Side-chain requirements of a minibinder against a SiaC family protein

A protein surface rich in charged and hydroxyl-bearing side chains is already well served by water, and a binder must compensate for each polar group that it covers. The site considered here, on a SiaC family regulatory phosphoprotein domain-containing protein from Cytophagales, posed this problem to a helical minibinder of 91 residues.

The target sequence, possibly one domain of the protein, was: MKSLFVAEKYYTPQVSFNIENSLFEITGESFSEYSMDFYEPILSWLEAYTQQYSQTILFNFKVSYFNTSSSRRFYEILKILDGYHKAAKGYVMVNWFASPDDMDMIESGEDFKEDFDMPFEIVLKERSLVA

The starting binder was: GPSNLTNEELDEIYFLIRRAGHPGVNRAFKRALRFLQRAREGKPISSEEAEEIIEELEKIEEEVLAEAPEEDRERYREGFERVIEGLREAM

Folding the sequences together gives this model.
Amino acid sequence: MKSLFVAEKYYTPQVSFNIENSLFEITGESFSEYSMDFYEPILSWLEAYTQQYSQTILFNFKVSYFNTSSSRRFYEILKILDGYHKAAKGYVMVNWFASPDDMDMIESGEDFKEDFDMPFEIVLKERSLVA
Amino acid sequence: GPSNLTNEELDEIYFLIRRAGHPGVNRAFKRALRFLQRAREGKPISSEEAEEIIEELEKIEEEVLAEAPEEDRERYREGFERVIEGLREAM
Repeated sequence: MKSLFVAEKYYTPQVSFNIENSLFEITGESFSEYSMDFYEPILSWLEAYTQQYSQTILFNFKVSYFNTSSSRRFYEILKILDGYHKAAKGYVMVNWFASPDDMDMIESGEDFKEDFDMPFEIVLKERSLVA
Repeated sequence: GPSNLTNEELDEIYFLIRRAGHPGVNRAFKRALRFLQRAREGKPISSEEAEEIIEELEKIEEEVLAEAPEEDRERYREGFERVIEGLREAM
């Protein structure tokens, strides 16, 4: 299968799932009211990848803002990754990027980390590094 | 236990209330969503956390209703009250 790239738009983030270096990133803001239209092909791609492959996945959330609809989609993404981890199919590391002064984003990352068993880190970066 | 408030209903209420522009709505509703998801999945939940979310929602509701156009107030009130009821059902 081929790497997935979706360009950033006003309400939706950039998605870059590069199978050559095993680096999967979501970057930007996610606040579409109808997030399933955007995320359905991304979820389908990730399900297919995790079913076909046994490679390391380094998954970076470089998200600066997200709404409840996107939160449900992120939960679904993380559930796929956690299932991959629990089935011992391959190594998974999730990195949740947040600015040190963005307590809401930090707390959101800690909440997701608590909900799953796979390796999951909160990475504190200055605002200039968050798209 | 489980609440009768569905994820879809919570999203619909969120999209209605976010139109008020209150900066606290997004985080408070994400907290409510996570609490309800954990309850539904049988994961550990805290009554104290539910109470904190409810108090936060009640404060936001007061501030939203104070500035809302008269034509929106009843729908906003009903939306907040439905989410709060959902949290209490799950406690």

All complexes were computed models, and all binding outcomes were predictions drawn from them rather than measurements. Each mutant was made from, and compared with, the best design at that point, termed the working design. Edited residues always belonged to the binder.

The first mutant, Arg34Asn, replaced a helix 2 arginine that formed salt bridges with target Asp111, Glu114 and Asp115. With Arg34Asn in place, predicted binding was far weaker than for the starting design. No reliable complex emerged, probably because a short, neutral amide could neither span these carboxylates nor offset their charge.

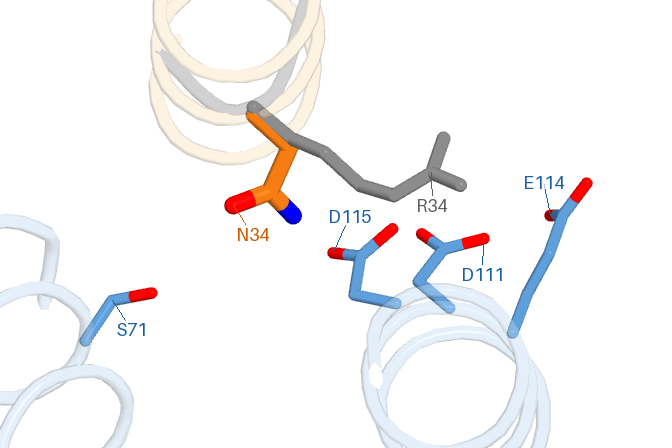
Arg34Asn overlaid on the working design's pose, with the old side chain gray, the new one orange, and target Ser71, Asp111, Glu114 and Asp115 blue. Throughout, dashed lines are the polar contacts of just the one model drawn; the discussion ignores those that don't recur across predictions.

Arg34Asp exchanged the same bridging arginine for an acid. Versus the working design, it was predicted to bind far worse. Its placement was uncertain, but a carboxylate facing the target's acidic cluster would be expected to turn attraction into repulsion.

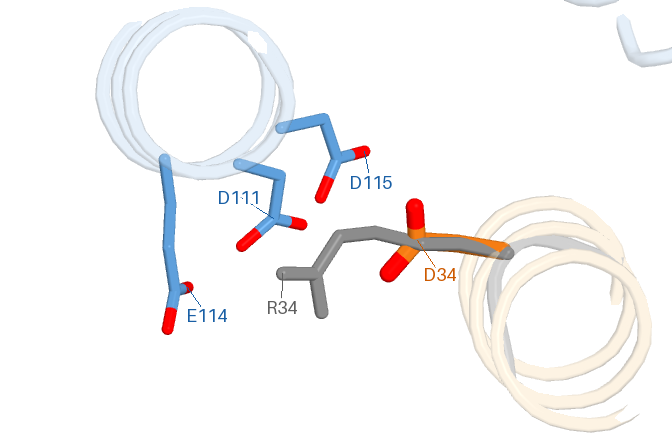
Arg34Asp overlaid near target Asp111, Glu114 and Asp115.

Arg27Glu + Lys30Arg + Arg34His altered more of helix 2. Arg27 had lain against target Asp104 and paired with Glu107 and Asp111, while Lys30 had hydrogen-bonded to the backbone of target Phe66 and touched Asn67, Thr68 and Ser71. This variant bound far worse in the prediction and had no dependable pose. Charge reversal at position 27 and loss of the Arg34 salt bridges were plausible causes, although no edit was isolated.

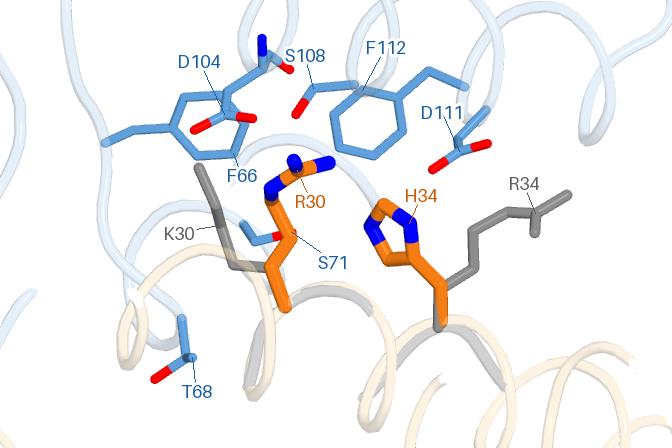
Lys30Arg + Arg34His overlaid near target Phe66, Asp104, Ser108 and Asp111.

Thr6Ser + Leu33Lys + Arg38Ser changed a loop threonine with no lasting contact, a helix 2 leucine resting on target Thr68 and Arg72, and an arginine paired with target Asp115. With these edits in place, computed binding was much weaker. The complex was unresolved; a new charge beside target Arg72 and a lost salt bridge may both have contributed.

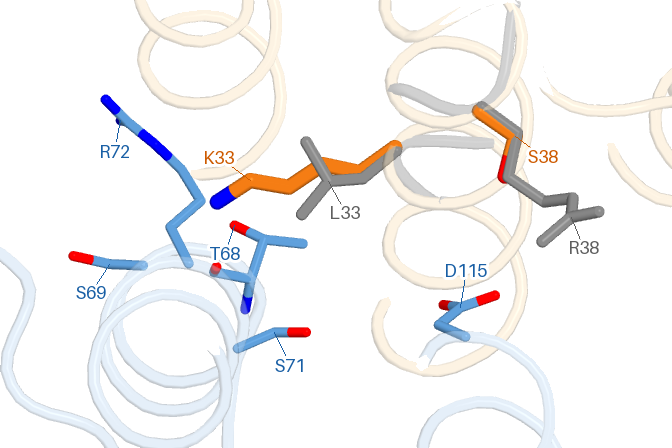
Leu33Lys + Arg38Ser overlaid near target Thr68, Arg72 and Asp115.

Tyr14Gln + Phe15Asn + Arg18Lys lay on helix 1, where Tyr14 had covered target Asn67 and Thr68, Phe15 had met target Glu33 and Ser69, and Arg18 had grazed that same glutamate. Versus the working design, the mutant was predicted to bind far worse. It could not be placed reliably, perhaps because removing both aromatic rings sacrificed too much packing surface.

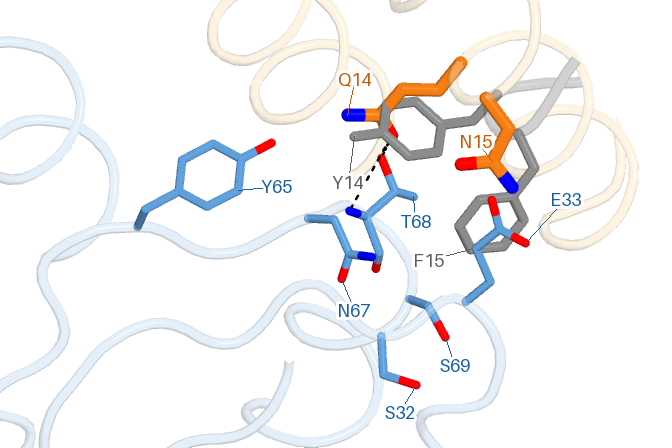
Tyr14Gln + Phe15Asn with target Glu33, Asn67, Thr68 and Ser69.

Arg27Glu + Lys30Phe + Arg34His again replaced the arginines facing the target's acids, now with a ring in place of the lysine bonded to target Phe66. The variant bound far worse as modelled, with no settled orientation. Phenylalanine cannot donate that hydrogen bond, and the combined loss of positive charge probably suited the acidic surface poorly.

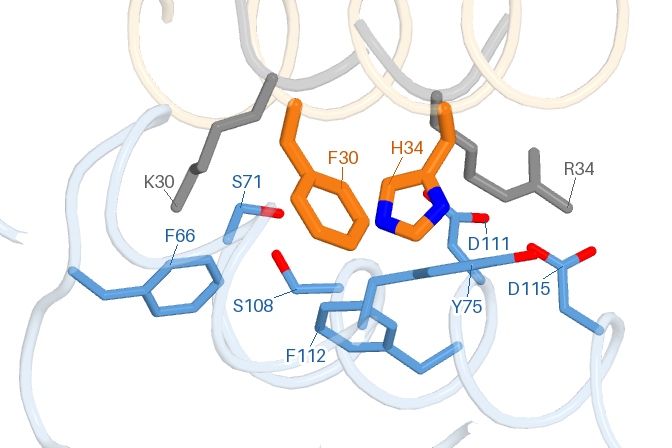
Lys30Phe + Arg34His with target Phe66, Ser71, Asp111 and Asp115.

Asp11Glu lengthened a helix 1 acid that hydrogen-bonded to target Thr68 and formed a salt bridge with target Arg72. With this edit in place, predicted binding was far weaker. No new contacts could be assigned. Since charge was conserved, the likely fault was geometric, with the extra methylene carrying the carboxylate out of register with its partners.

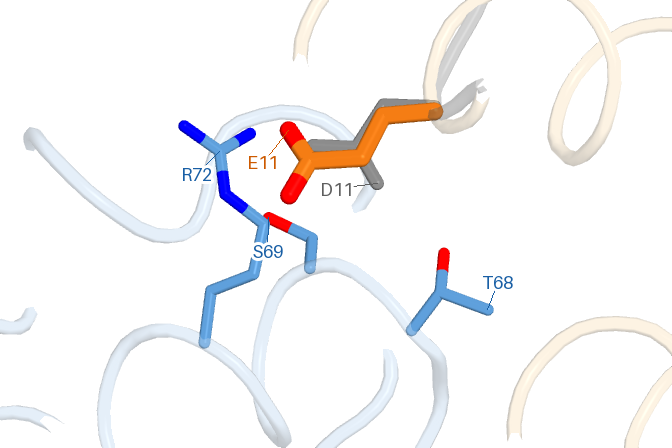
Asp11Glu overlaid near target Thr68, Ser69 and Arg72.

Tyr14Leu + Arg27His + Glu41Trp replaced the ring over target Asn67 and Thr68, the arginine paired with target Glu107 and Asp111, and a helix 2 glutamate hydrogen-bonded to target Tyr75. Versus the working design, it was computed to bind much worse. Without a trustworthy complex, the loss could not be apportioned among these separate patches.

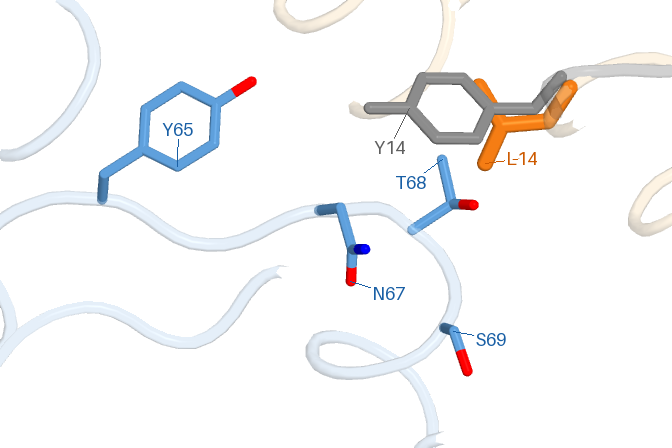
Tyr14Leu overlaid near target Tyr65, Asn67 and Thr68.

Asp11Glu + Asn26Asp + Pro44Glu combined the longer acid at position 11 with two new acids. Asn26, on helix 2, had touched target Tyr65 and bonded to the Phe66 backbone, whereas the binder's loop proline had no regular partner. The variant was predicted to bind far worse and lacked a defined pose. Asp11Glu had been damaging enough alone, so the effect of the other edits remained unknown.

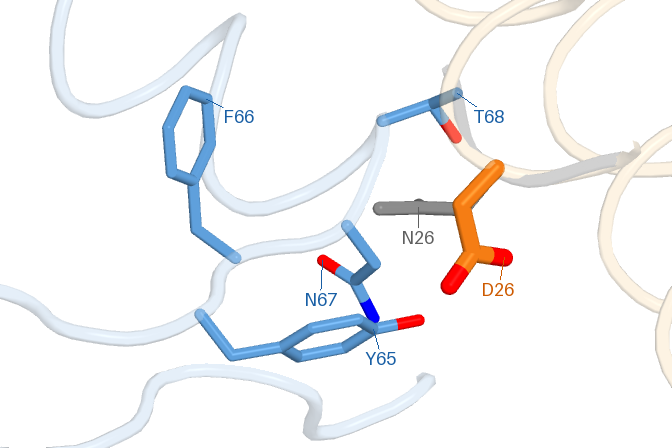
Asn26Asp overlaid near target Tyr65, Phe66 and Asn67.

Lys43Asn shortened a loop residue that hydrogen-bonded to the backbone of target Asp115. With it in place, modelled binding was far weaker, and the arrangement of the chains was uncertain. Lost reach or lost positive charge near the target's acids may have been responsible.

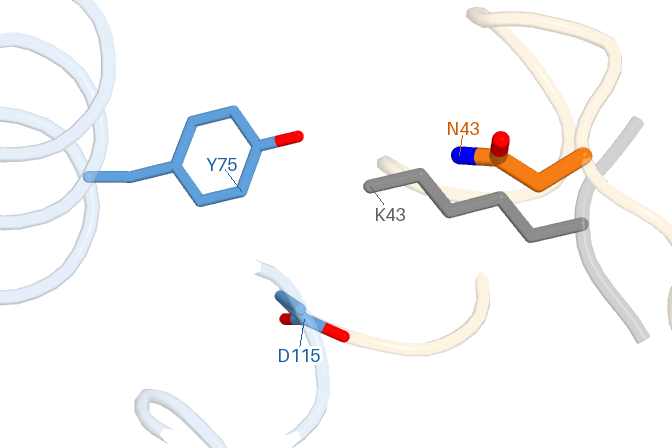
Lys43Asn with target Tyr75 and Asp115.

Ala50Leu enlarged a helix 3 residue that made no persistent contact with the target. Versus the working design, it was predicted to bind far worse, with no reliable placement. Interface contacts did not explain this, although the added bulk might have disturbed the binder's own packing.

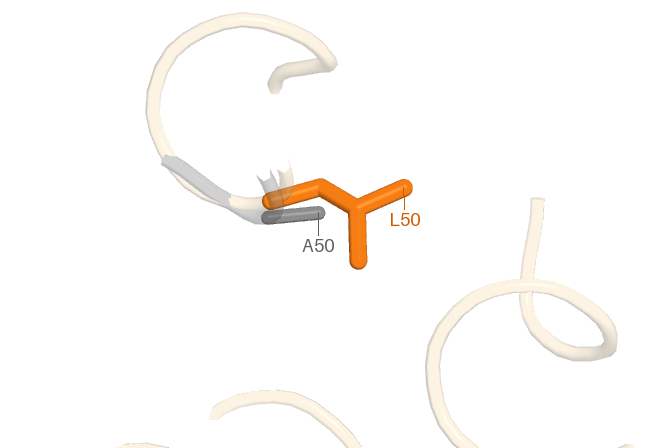
Ala50Leu overlaid on the working design's pose, with no target residue close enough to draw.

Lys30Gly removed the side chain that ran along target Phe66, Asn67, Thr68 and Ser71. The variant bound far worse in the computation and gave no credible complex. Glycine presumably left a gap, forfeited the hydrogen bond to the target backbone and loosened helix 2.

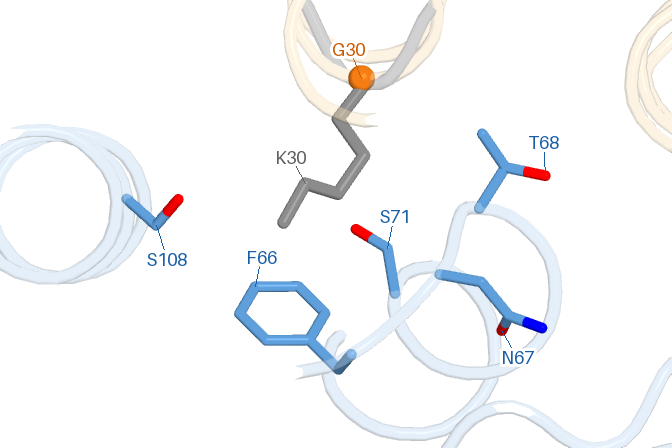
Lys30Gly overlaid near target Phe66, Asn67, Thr68 and Ser71.

Lys30Arg alone substituted another base for the lysine bonded to target Phe66. With this edit in place, predicted binding was far stronger, and the mutant became the working design. Arginine preserved the lysine's contacts while adding a salt bridge to target Asp104 and a hydrogen bond to target Ser108. Its longer reach and branched guanidinium group apparently let it engage a target loop and helix together. The earlier loss with Arg27Glu + Lys30Arg + Arg34His therefore probably arose from the accompanying edits.

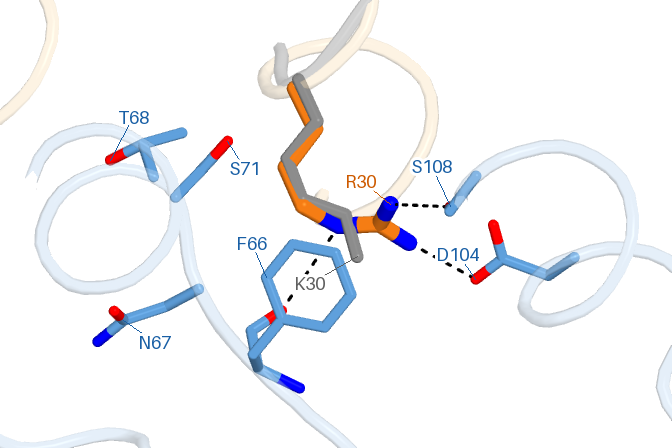
Lys30Arg with target Phe66, Ser71, Asp104 and Ser108.

Phe15Leu + Arg27Phe + Arg38Lys was made on this new background, in which Phe15 touched target Glu33, Arg27 met target Asp104 and Glu107, and Arg38 paired with target Asp115. Versus the working design, it was expected to bind far worse. No pose was secure. Loss of the Arg27 salt bridge was a reasonable suspect, but the milder substitutions could not be excluded.

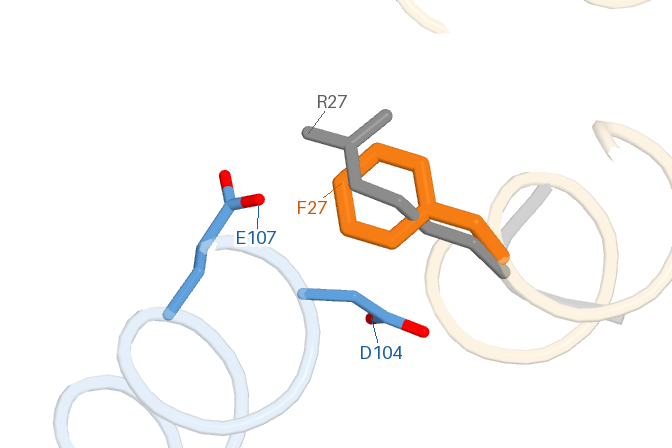
Arg27Phe overlaid near target Asp104 and Glu107.

Glu8Asp + Phe15Asn + Phe29Met changed a helix 1 acid paired with target Arg72, the ring against target Glu33, and a helix 2 ring that only brushed target Thr68. The variant was predicted to bind better, and all three edits were carried forward. Each new residue kept its predecessor's contact. Elsewhere, the backbone of binder Asn7 gained a hydrogen bond to target Arg72, and binder Asp11 gained one to the backbone of target Ser69. Helix 1 may thus have seated more closely, although no single edit could be credited. Phe15 was evidently dispensable here, where Tyr14 and Arg18 remained.

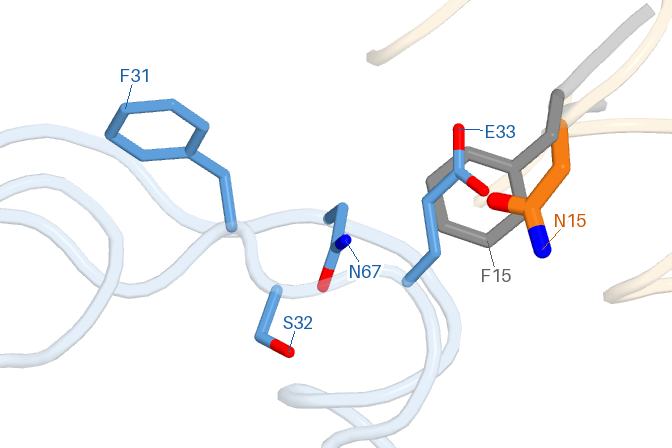
Phe15Asn with target Phe31, Ser32, Glu33 and Asn67.

Asn7His + Leu33Phe + Arg34Tyr replaced the helix 1 asparagine against target Arg72, the leucine on target Thr68 and Arg72, and the arginine at the acidic cluster. With these edits in place, computed binding was far weaker than for the working design. His7 still touched target Arg72 but lost the backbone hydrogen bond, Phe33 lay against target Ser71, Arg72 and Tyr75, and Tyr34 met target Asp111 and Phe112 without salt bridges. Binder Glu41 traded target Tyr75 for a salt bridge with Lys79, and binder Asp11 lost its bond to target Ser69. The new packing apparently could not repay the lost polar interactions.

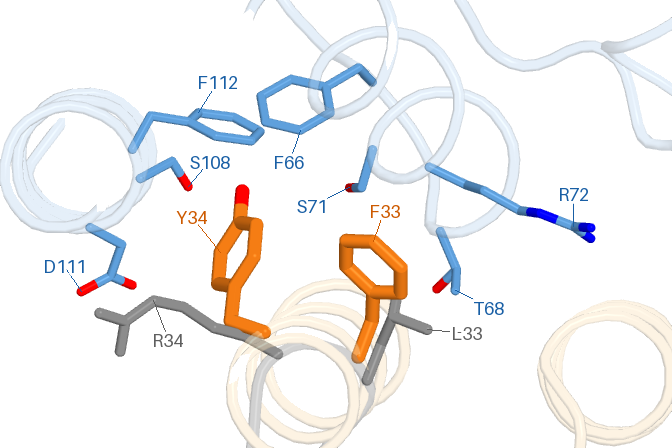
Leu33Phe + Arg34Tyr with target Ser71, Arg72, Asp111 and Phe112.

Gln37Arg altered a helix 2 residue in marginal contact with target Tyr75. Versus the working design, it was predicted to bind far worse and could not be positioned with confidence. So slight a contact hardly explained the loss; crowding or repulsion near target Arg72 was possible.

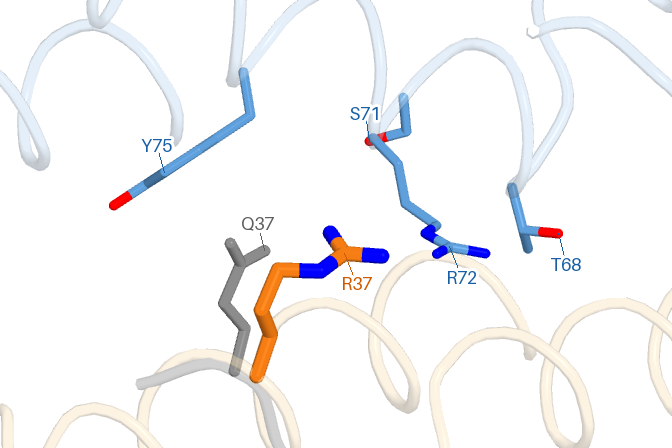
Gln37Arg overlaid near target Ser71, Arg72 and Tyr75.

Leu10Phe + Asp11Tyr + Gln37Arg joined that edit to changes on helix 1, where Leu10 rested on target Thr68 and Asp11 engaged target Thr68, Ser69 and Arg72. The variant bound far worse as modelled, leaving its contacts undetermined. Tyrosine could not reproduce the aspartate's salt bridge, but Gln37Arg alone might have accounted for the result.

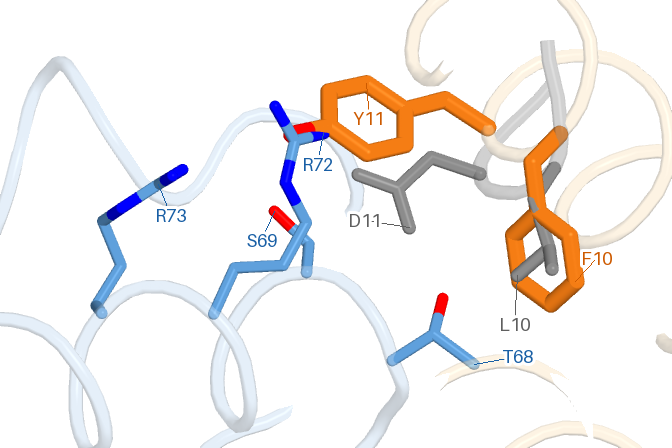
Leu10Phe + Asp11Tyr overlaid near target Thr68, Ser69 and Arg72.

Leu33Lys by itself replaced the leucine lying against target Thr68 and Arg72. With it in place, predicted binding was far weaker, and no convincing complex formed. A charged amine was probably costly to bury beside the target's arginine, where leucine had offered a nonpolar surface.

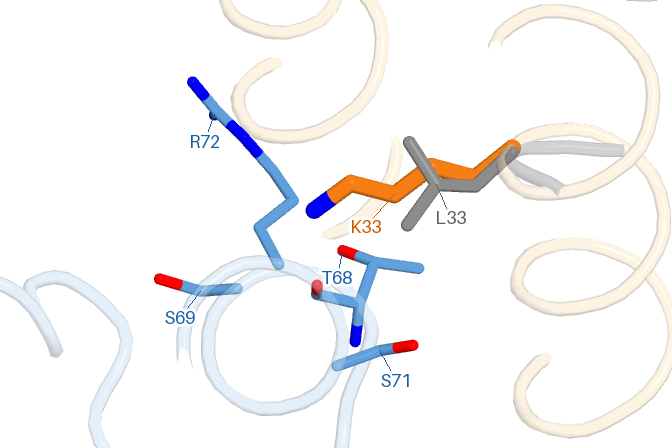
Leu33Lys overlaid near target Thr68, Ser71 and Arg72.

The best design overall carried Glu8Asp + Phe15Asn + Phe29Met + Lys30Arg, had a confidently modelled interface, and was predicted to bind far better than the start. Its sequence was: GPSNLTNDELDEIYNLIRRAGHPGVNRAMRRALRFLQRAREGKPISSEEAEEIIEELEKIEEEVLAEAPEEDRERYREGFERVIEGLREAM

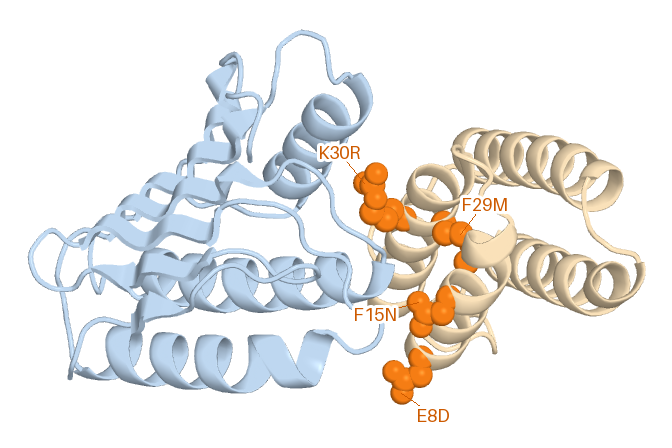
The final complex, with the target pale blue, the binder pale orange and side chains that differ from the start as orange spheres.

Taken together, the predictions favored long, basic side chains on helix 2 facing the target's acids. The clearest cases were binder Arg30, which linked the target's Phe66 backbone to Asp104 and Ser108, and binder Arg34, which paired with target Asp111, Glu114 and Asp115. Binder Arg27 and Arg38 extended this pattern but were changed only in combination, and lysine was preferred to asparagine at loop position 43. Around target Thr68 and Arg72, the preference was instead for a short acid at binder position 11 and a nonpolar leucine at 33, with binder Tyr14 and Asn26 covering the adjoining target loop.

The predictions disfavored removing or reversing positive charge opposite the acids, adding it at binder positions 33 or 37, and placing a bulky leucine at 50. They also distinguished side chains of like charge, favoring aspartate over glutamate at 11 and arginine over lysine at 30, which suggested that each charge had to be delivered with the appropriate reach and shape.